# Nanobody swaps against chemosensory protein 3

The nanobody covered a mostly helical patch of chemosensory protein 3 from Neoptera, where nonpolar side chains lay among charged and polar ones. All structures and binding effects described here were predicted by computation, and none was measured in a laboratory.

Target sequence: MKTFILICLSALVMVSSADKLDDLLNTDMEKLLADDAVRKQVVGCMTDELPCGDYQAYKDMLPDLIATNCGKCTPEQKKRYEEINKFVLEKYPNEYNAVVSKYRPKTE

Starting nanobody: EVQLVESGGGLVQPGGSLRLSCAASGFSIEFYSMSWVRQAPGKGLEWVATIGPIIGTTDYVDSVKGRFTISRDNAKKSLYLQMNSLRAEDTAVYYCARHLYGEGEIDYRGQGTLVTVSS

At the start, the binder's CDR1 loop lay against target T27, K31, L32, D35, V38, D54 and Y55. CDR2 met target D23, D54 and Y55, and CDR3 met target A37, V38 and Q41. Each mutant was made from, and compared with, the parent sequence, meaning the best design up to that point.

## E30→Y

For E30→Y, predicted binding was far lower. Binder E30 in CDR1 had formed a salt bridge with target K31, which a neutral tyrosine could not replace. That may have mattered, but the mutant could not be placed reliably on the target.

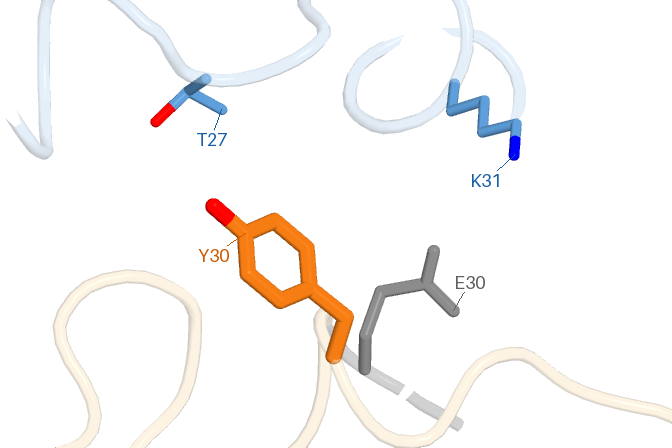
E30→Y near target T27 and K31, with the old side chain gray, the new one orange and target residues blue. Here and below, any dashes link polar atoms that lie close in one sampled model; the description keeps to bonds found in a majority of the models.

## D59→I/G102→N

Against the parent sequence, D59→I/G102→N sharply lowered computed affinity. Binder D59 in CDR2 had no stable contact, and G102 in CDR3 only grazed target G53 and D54. The mutant's placement was uncertain, and those sparse contacts did not explain the drop.

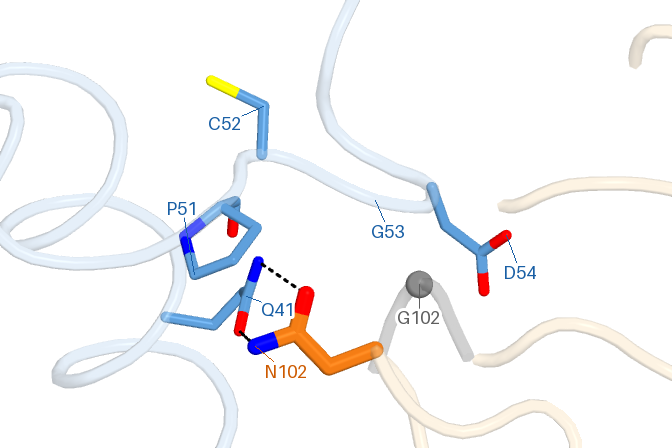
G102→N beside target Q41, G53 and D54.

## F31→Y/I54→V

F31→Y/I54→V was notable for badly impairing modelled binding. Binder F31 had nestled among target T27, K31, L32 and V38, while binder I54 leaned on target Y55. One swap added a hydroxyl and the other removed a carbon, but no dependable complex emerged to show their effects.

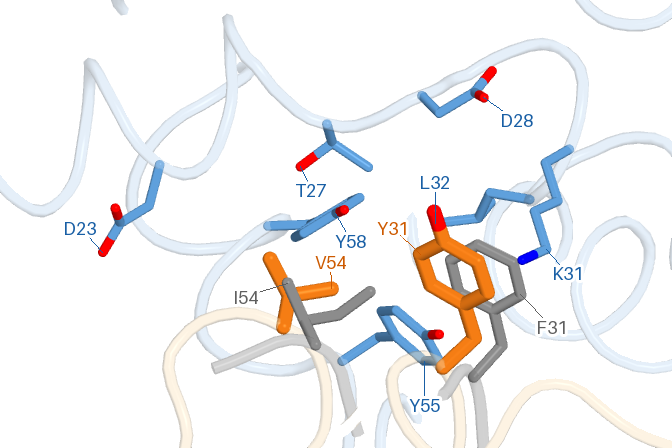
F31→Y/I54→V with target T27, K31, L32 and Y55.

## Y32→N/G102→S

The prediction was that Y32→N/G102→S greatly weakened binding. Binder Y32 in CDR1 had hydrogen-bonded to target D35 and rested against D35 and V38. Asparagine may have been too short for this, although the mutant's position was unresolved and the CDR3 swap could have contributed.

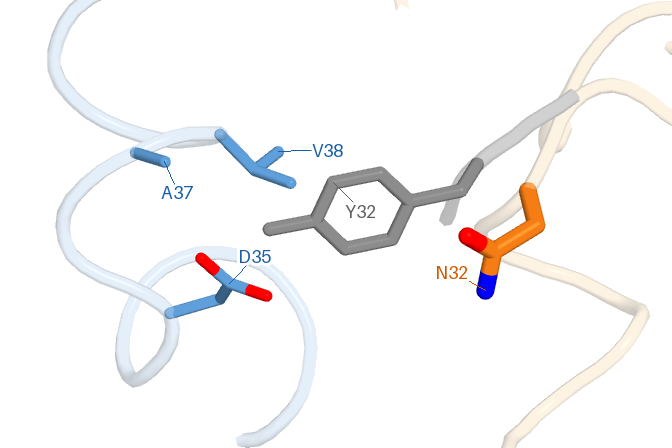
Y32→N facing target D35, A37 and V38.

## P53→L/D59→N

With P53→L/D59→N, the binder was predicted to hold the target far less firmly. In CDR2, P53 had pressed against target D54 and Y55, whereas D59 had no regular partner. Losing the rigid proline may have reshaped the loop, but there was no trustworthy structure to check.

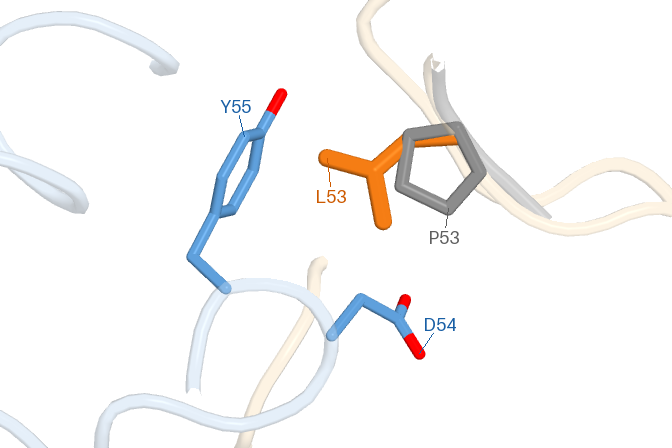
P53→L laid onto the parent's pose, near target D54 and Y55.

## Y32→T

For Y32→T, computed binding was lower. The mutant found no clear seat on the target. Threonine retained a hydroxyl, so the result suggested that tyrosine's ring and reach mattered for engaging target D35 and V38.

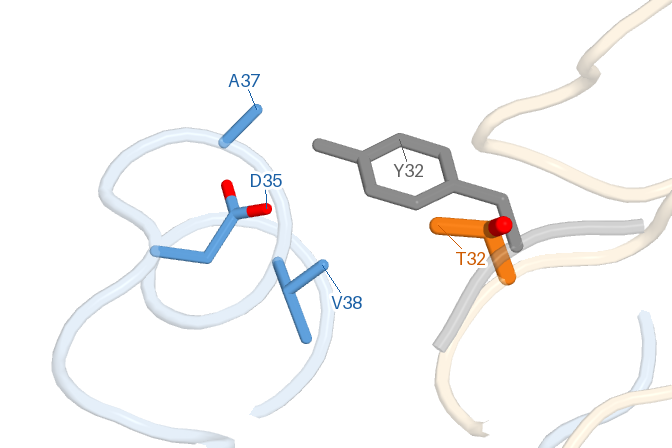
Y32→T beside target D35, A37 and V38.

## F31→Y

Relative to the parent sequence, F31→Y alone cut predicted affinity steeply and left the binding geometry uncertain. Binder F31 had sat against target L32 and V38, with a backbone hydrogen bond to Y55. An added hydroxyl probably crowded this largely nonpolar site or was costly to bury.

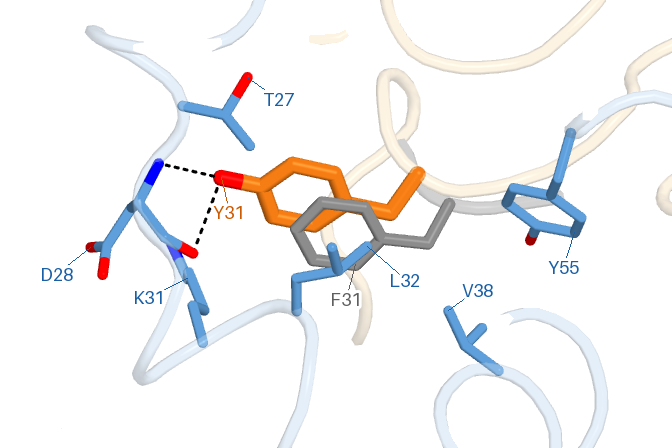
F31→Y among target K31, L32, V38 and Y55.

## S28→D/G52→K

S28→D/G52→K was notable for improving modelled binding, and it became the parent sequence. In CDR2, where glycine had made no lasting contact, K52 formed a salt bridge with target D54. In CDR1, D28 only brushed target K31, which S28 had rested against. The new charge pair was the likelier cause, though neither swap was tested alone.

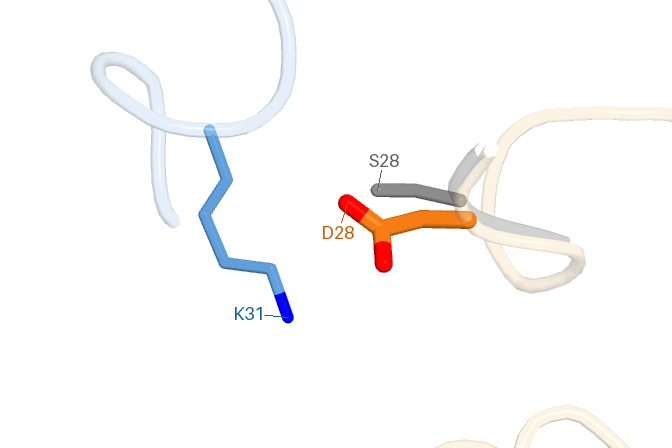
S28→D next to target K31.

## Y32→K/Y101→R

Y32→K/Y101→R was expected to weaken binding greatly. Binder Y32 had engaged target D35 and V38, and Y101 in CDR3 had touched target Q41. Flexible, charged chains seemed poor replacements for these rings, even near acidic D35, though the mutant's contacts could not be established.

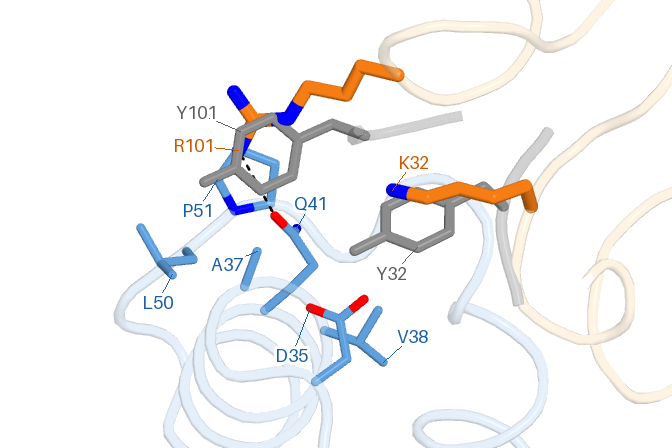
Y32→K/Y101→R with target D35, A37, V38 and Q41.

## F27→H/Y101→Q

With F27→H/Y101→Q, the modelled binder held the target much less firmly. Binder position 27 in CDR1 lost a faint contact with target D35, and binder I55 lost target D23. Yet Q101 reached target A37 and V38 as well as Q41, so the contacts did not readily explain so large a drop.

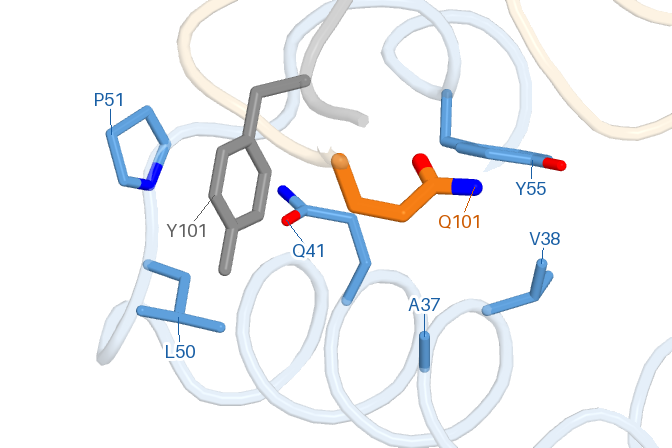
Y101→Q near target A37, V38 and Q41.

## D28→Q

For D28→Q, predicted binding was about steady, and the parent sequence kept D28. The aspartate had only skimmed target K31 and glutamine found no stable partner, suggesting that this charge contributed little.

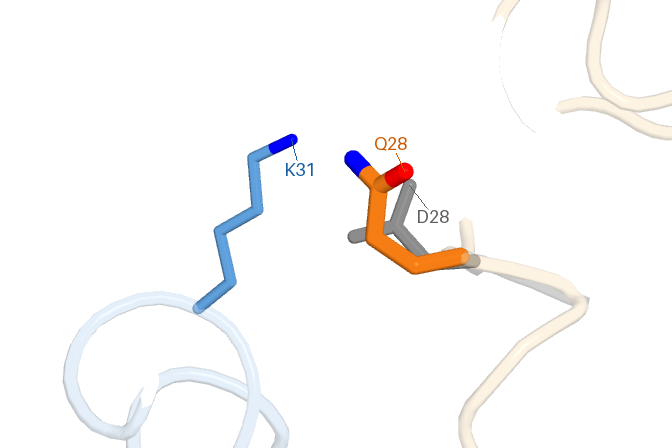
D28→Q beside target K31.

## Y101→F

With the parent sequence as the baseline, Y101→F raised computed affinity and was carried forward. Binder Y101 had leaned on target Q41, whereas F101 also lay against A37, V38 and Y55. Removing the hydroxyl probably let the ring settle into this mostly nonpolar patch.

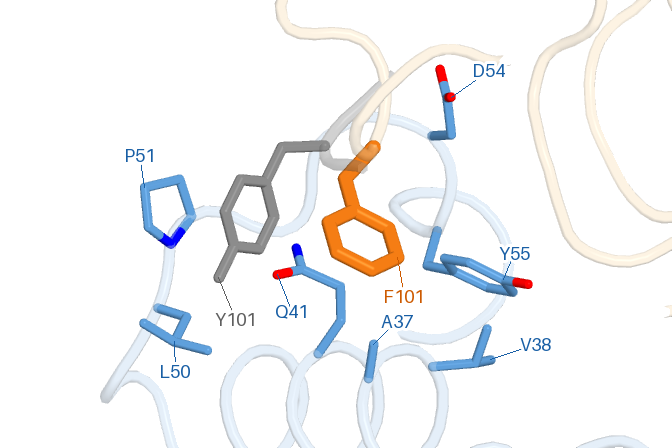
Y101→F among target A37, V38, Q41 and Y55.

## F31→V/F101→M

F31→V/F101→M was of interest because it impaired predicted binding. Binder V31 kept the backbone hydrogen bond to target Y55 but lost V38. M101 kept target Q41 and traded A37, V38 and Y55 for P51 and G53. New contacts from binder D28, I54 and L100 apparently did not make up for the missing rings.

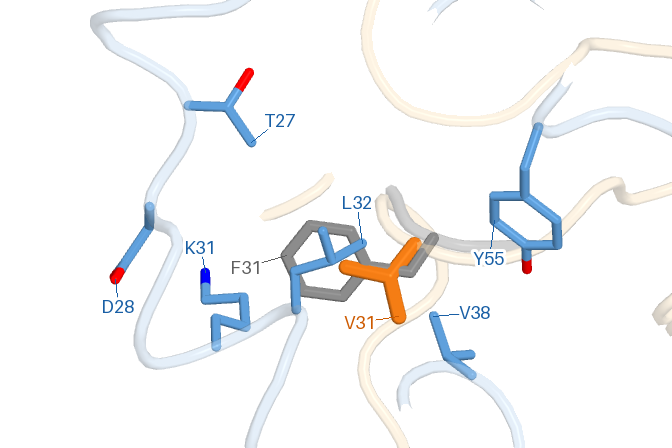
F31→V with target K31, L32, V38 and Y55.

## I55→F

The prediction was that I55→F strengthened binding, and the swap joined the parent sequence. Binder I55 in CDR2 had touched target K20 and D23. F55 kept both and added L24, A57 and Y58, so the larger ring probably covered nonpolar surface beyond isoleucine's reach.

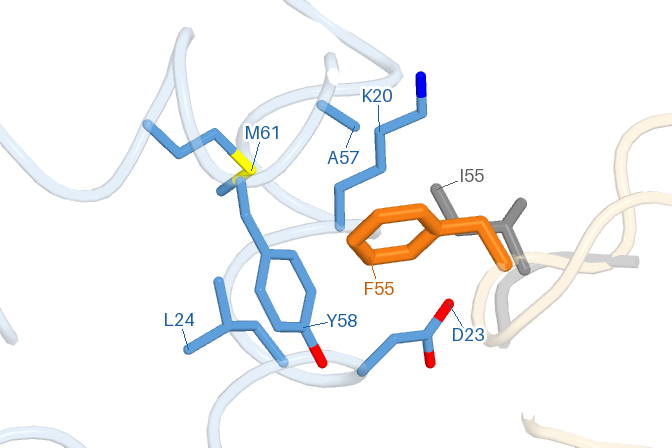
I55→F near target K20, D23, L24, A57 and Y58.

## I54→L/F101→Y

With I54→L/F101→Y, the binder was computed to hold the target less firmly. Binder L54 met target Y55 and Y58, as isoleucine had. Y101 gave up target A37, V38 and Y55, keeping only Q41. This fitted the earlier preference for phenylalanine, although leucine could have shared the blame. A new salt bridge from binder D28 to target K31 did not rescue the mutant.

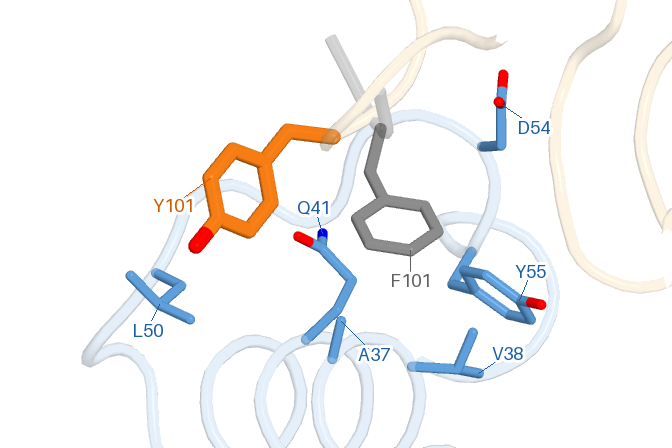
F101→Y beside target A37, V38, Q41 and Y55.

## F31→V/F101→Q

For F31→V/F101→Q, modelled binding was far lower. Binder V31 kept the partners of F31, but Q101 left the nonpolar patch and merely grazed target Q41 and G53. Binder E30 gained a salt bridge with target K31, while binder E103 came close to the similarly charged target D54. Lost aromatic packing and repulsion may both have contributed.

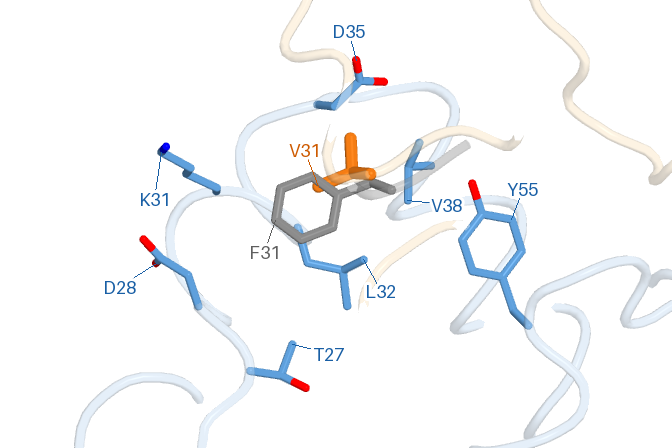
F31→V near target K31, L32, D35, V38 and Y55.

## I54→P/T58→I

Compared with the parent sequence, I54→P/T58→I raised predicted affinity, and both CDR2 swaps were kept. Binder P54 retained target Y55 and Y58 and added A57, though binder S33 lost its hydrogen bond to target D54. Binder position 58 had no consistent contact before or after. Proline may have stiffened the loop in a useful shape, but its effect was not isolated.

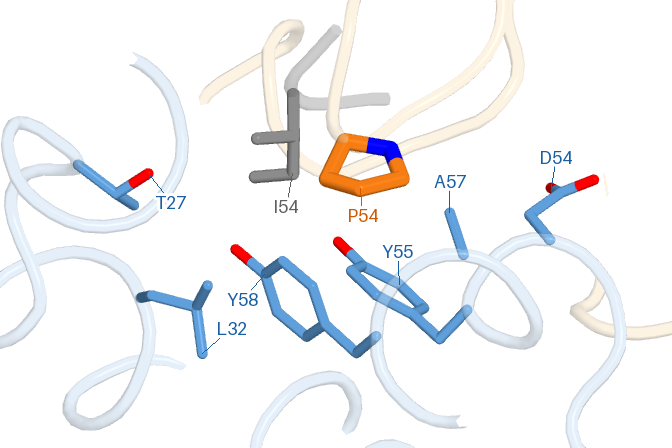
I54→P with target D54, Y55, A57 and Y58.

## F31→T

F31→T was of interest because it impaired computed binding. Binder T31 kept target L32, V38 and the backbone hydrogen bond to Y55, but lost K31, which binder D28 now touched. A small polar side chain probably filled this site less well than the phenyl ring.

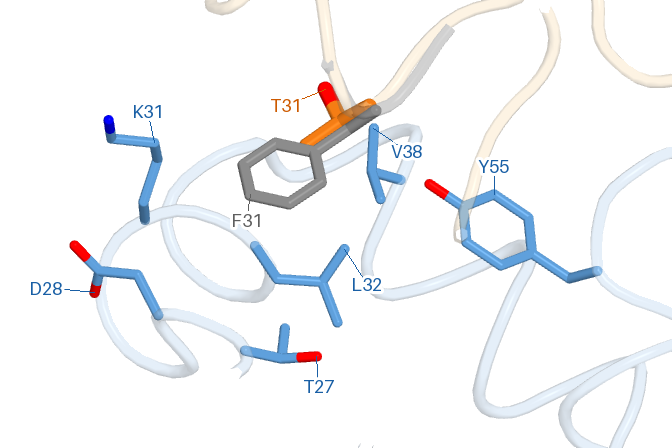
F31→T among target K31, L32, V38 and Y55.

## S28→D/G52→K/I54→P/I55→F/T58→I/Y101→F

The best design carried these swaps. It was predicted to bind far better than the starting nanobody, and its interface was modelled with confidence.

Final nanobody: EVQLVESGGGLVQPGGSLRLSCAASGFDIEFYSMSWVRQAPGKGLEWVATIKPPFGTIDYVDSVKGRFTISRDNAKKSLYLQMNSLRAEDTAVYYCARHLFGEGEIDYRGQGTLVTVSS

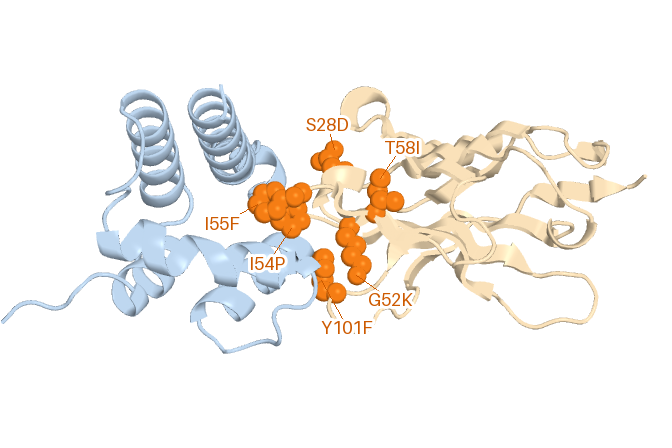
The whole final complex, with the target pale blue, the binder pale orange and side chains that differ from the start as orange spheres.

The predictions favored aromatic packing from all three binder loops. Phenylalanine suited binder position 31 against target K31, L32 and V38, position 55 against target D23, L24, A57, Y58 and M61, and position 101 against target A37, V38, Q41 and Y55. Binder position 32 favored tyrosine, which combined a ring with a hydrogen bond to target D35.

Compact prolines at binder positions 53 and 54 completed the interface around target Y55. Binder K52 arrived in a favorable pair of swaps, but its salt bridge was not among the final contacts, so the evidence for it was weaker.

The predictions disfavored a ring hydroxyl at binder position 31 or 101, and smaller side chains at 31 or 32. Replacing binder E30 with tyrosine also fared poorly. So did replacing P53 with leucine or putting a nonaromatic residue at 101, though these were tried only alongside other swaps.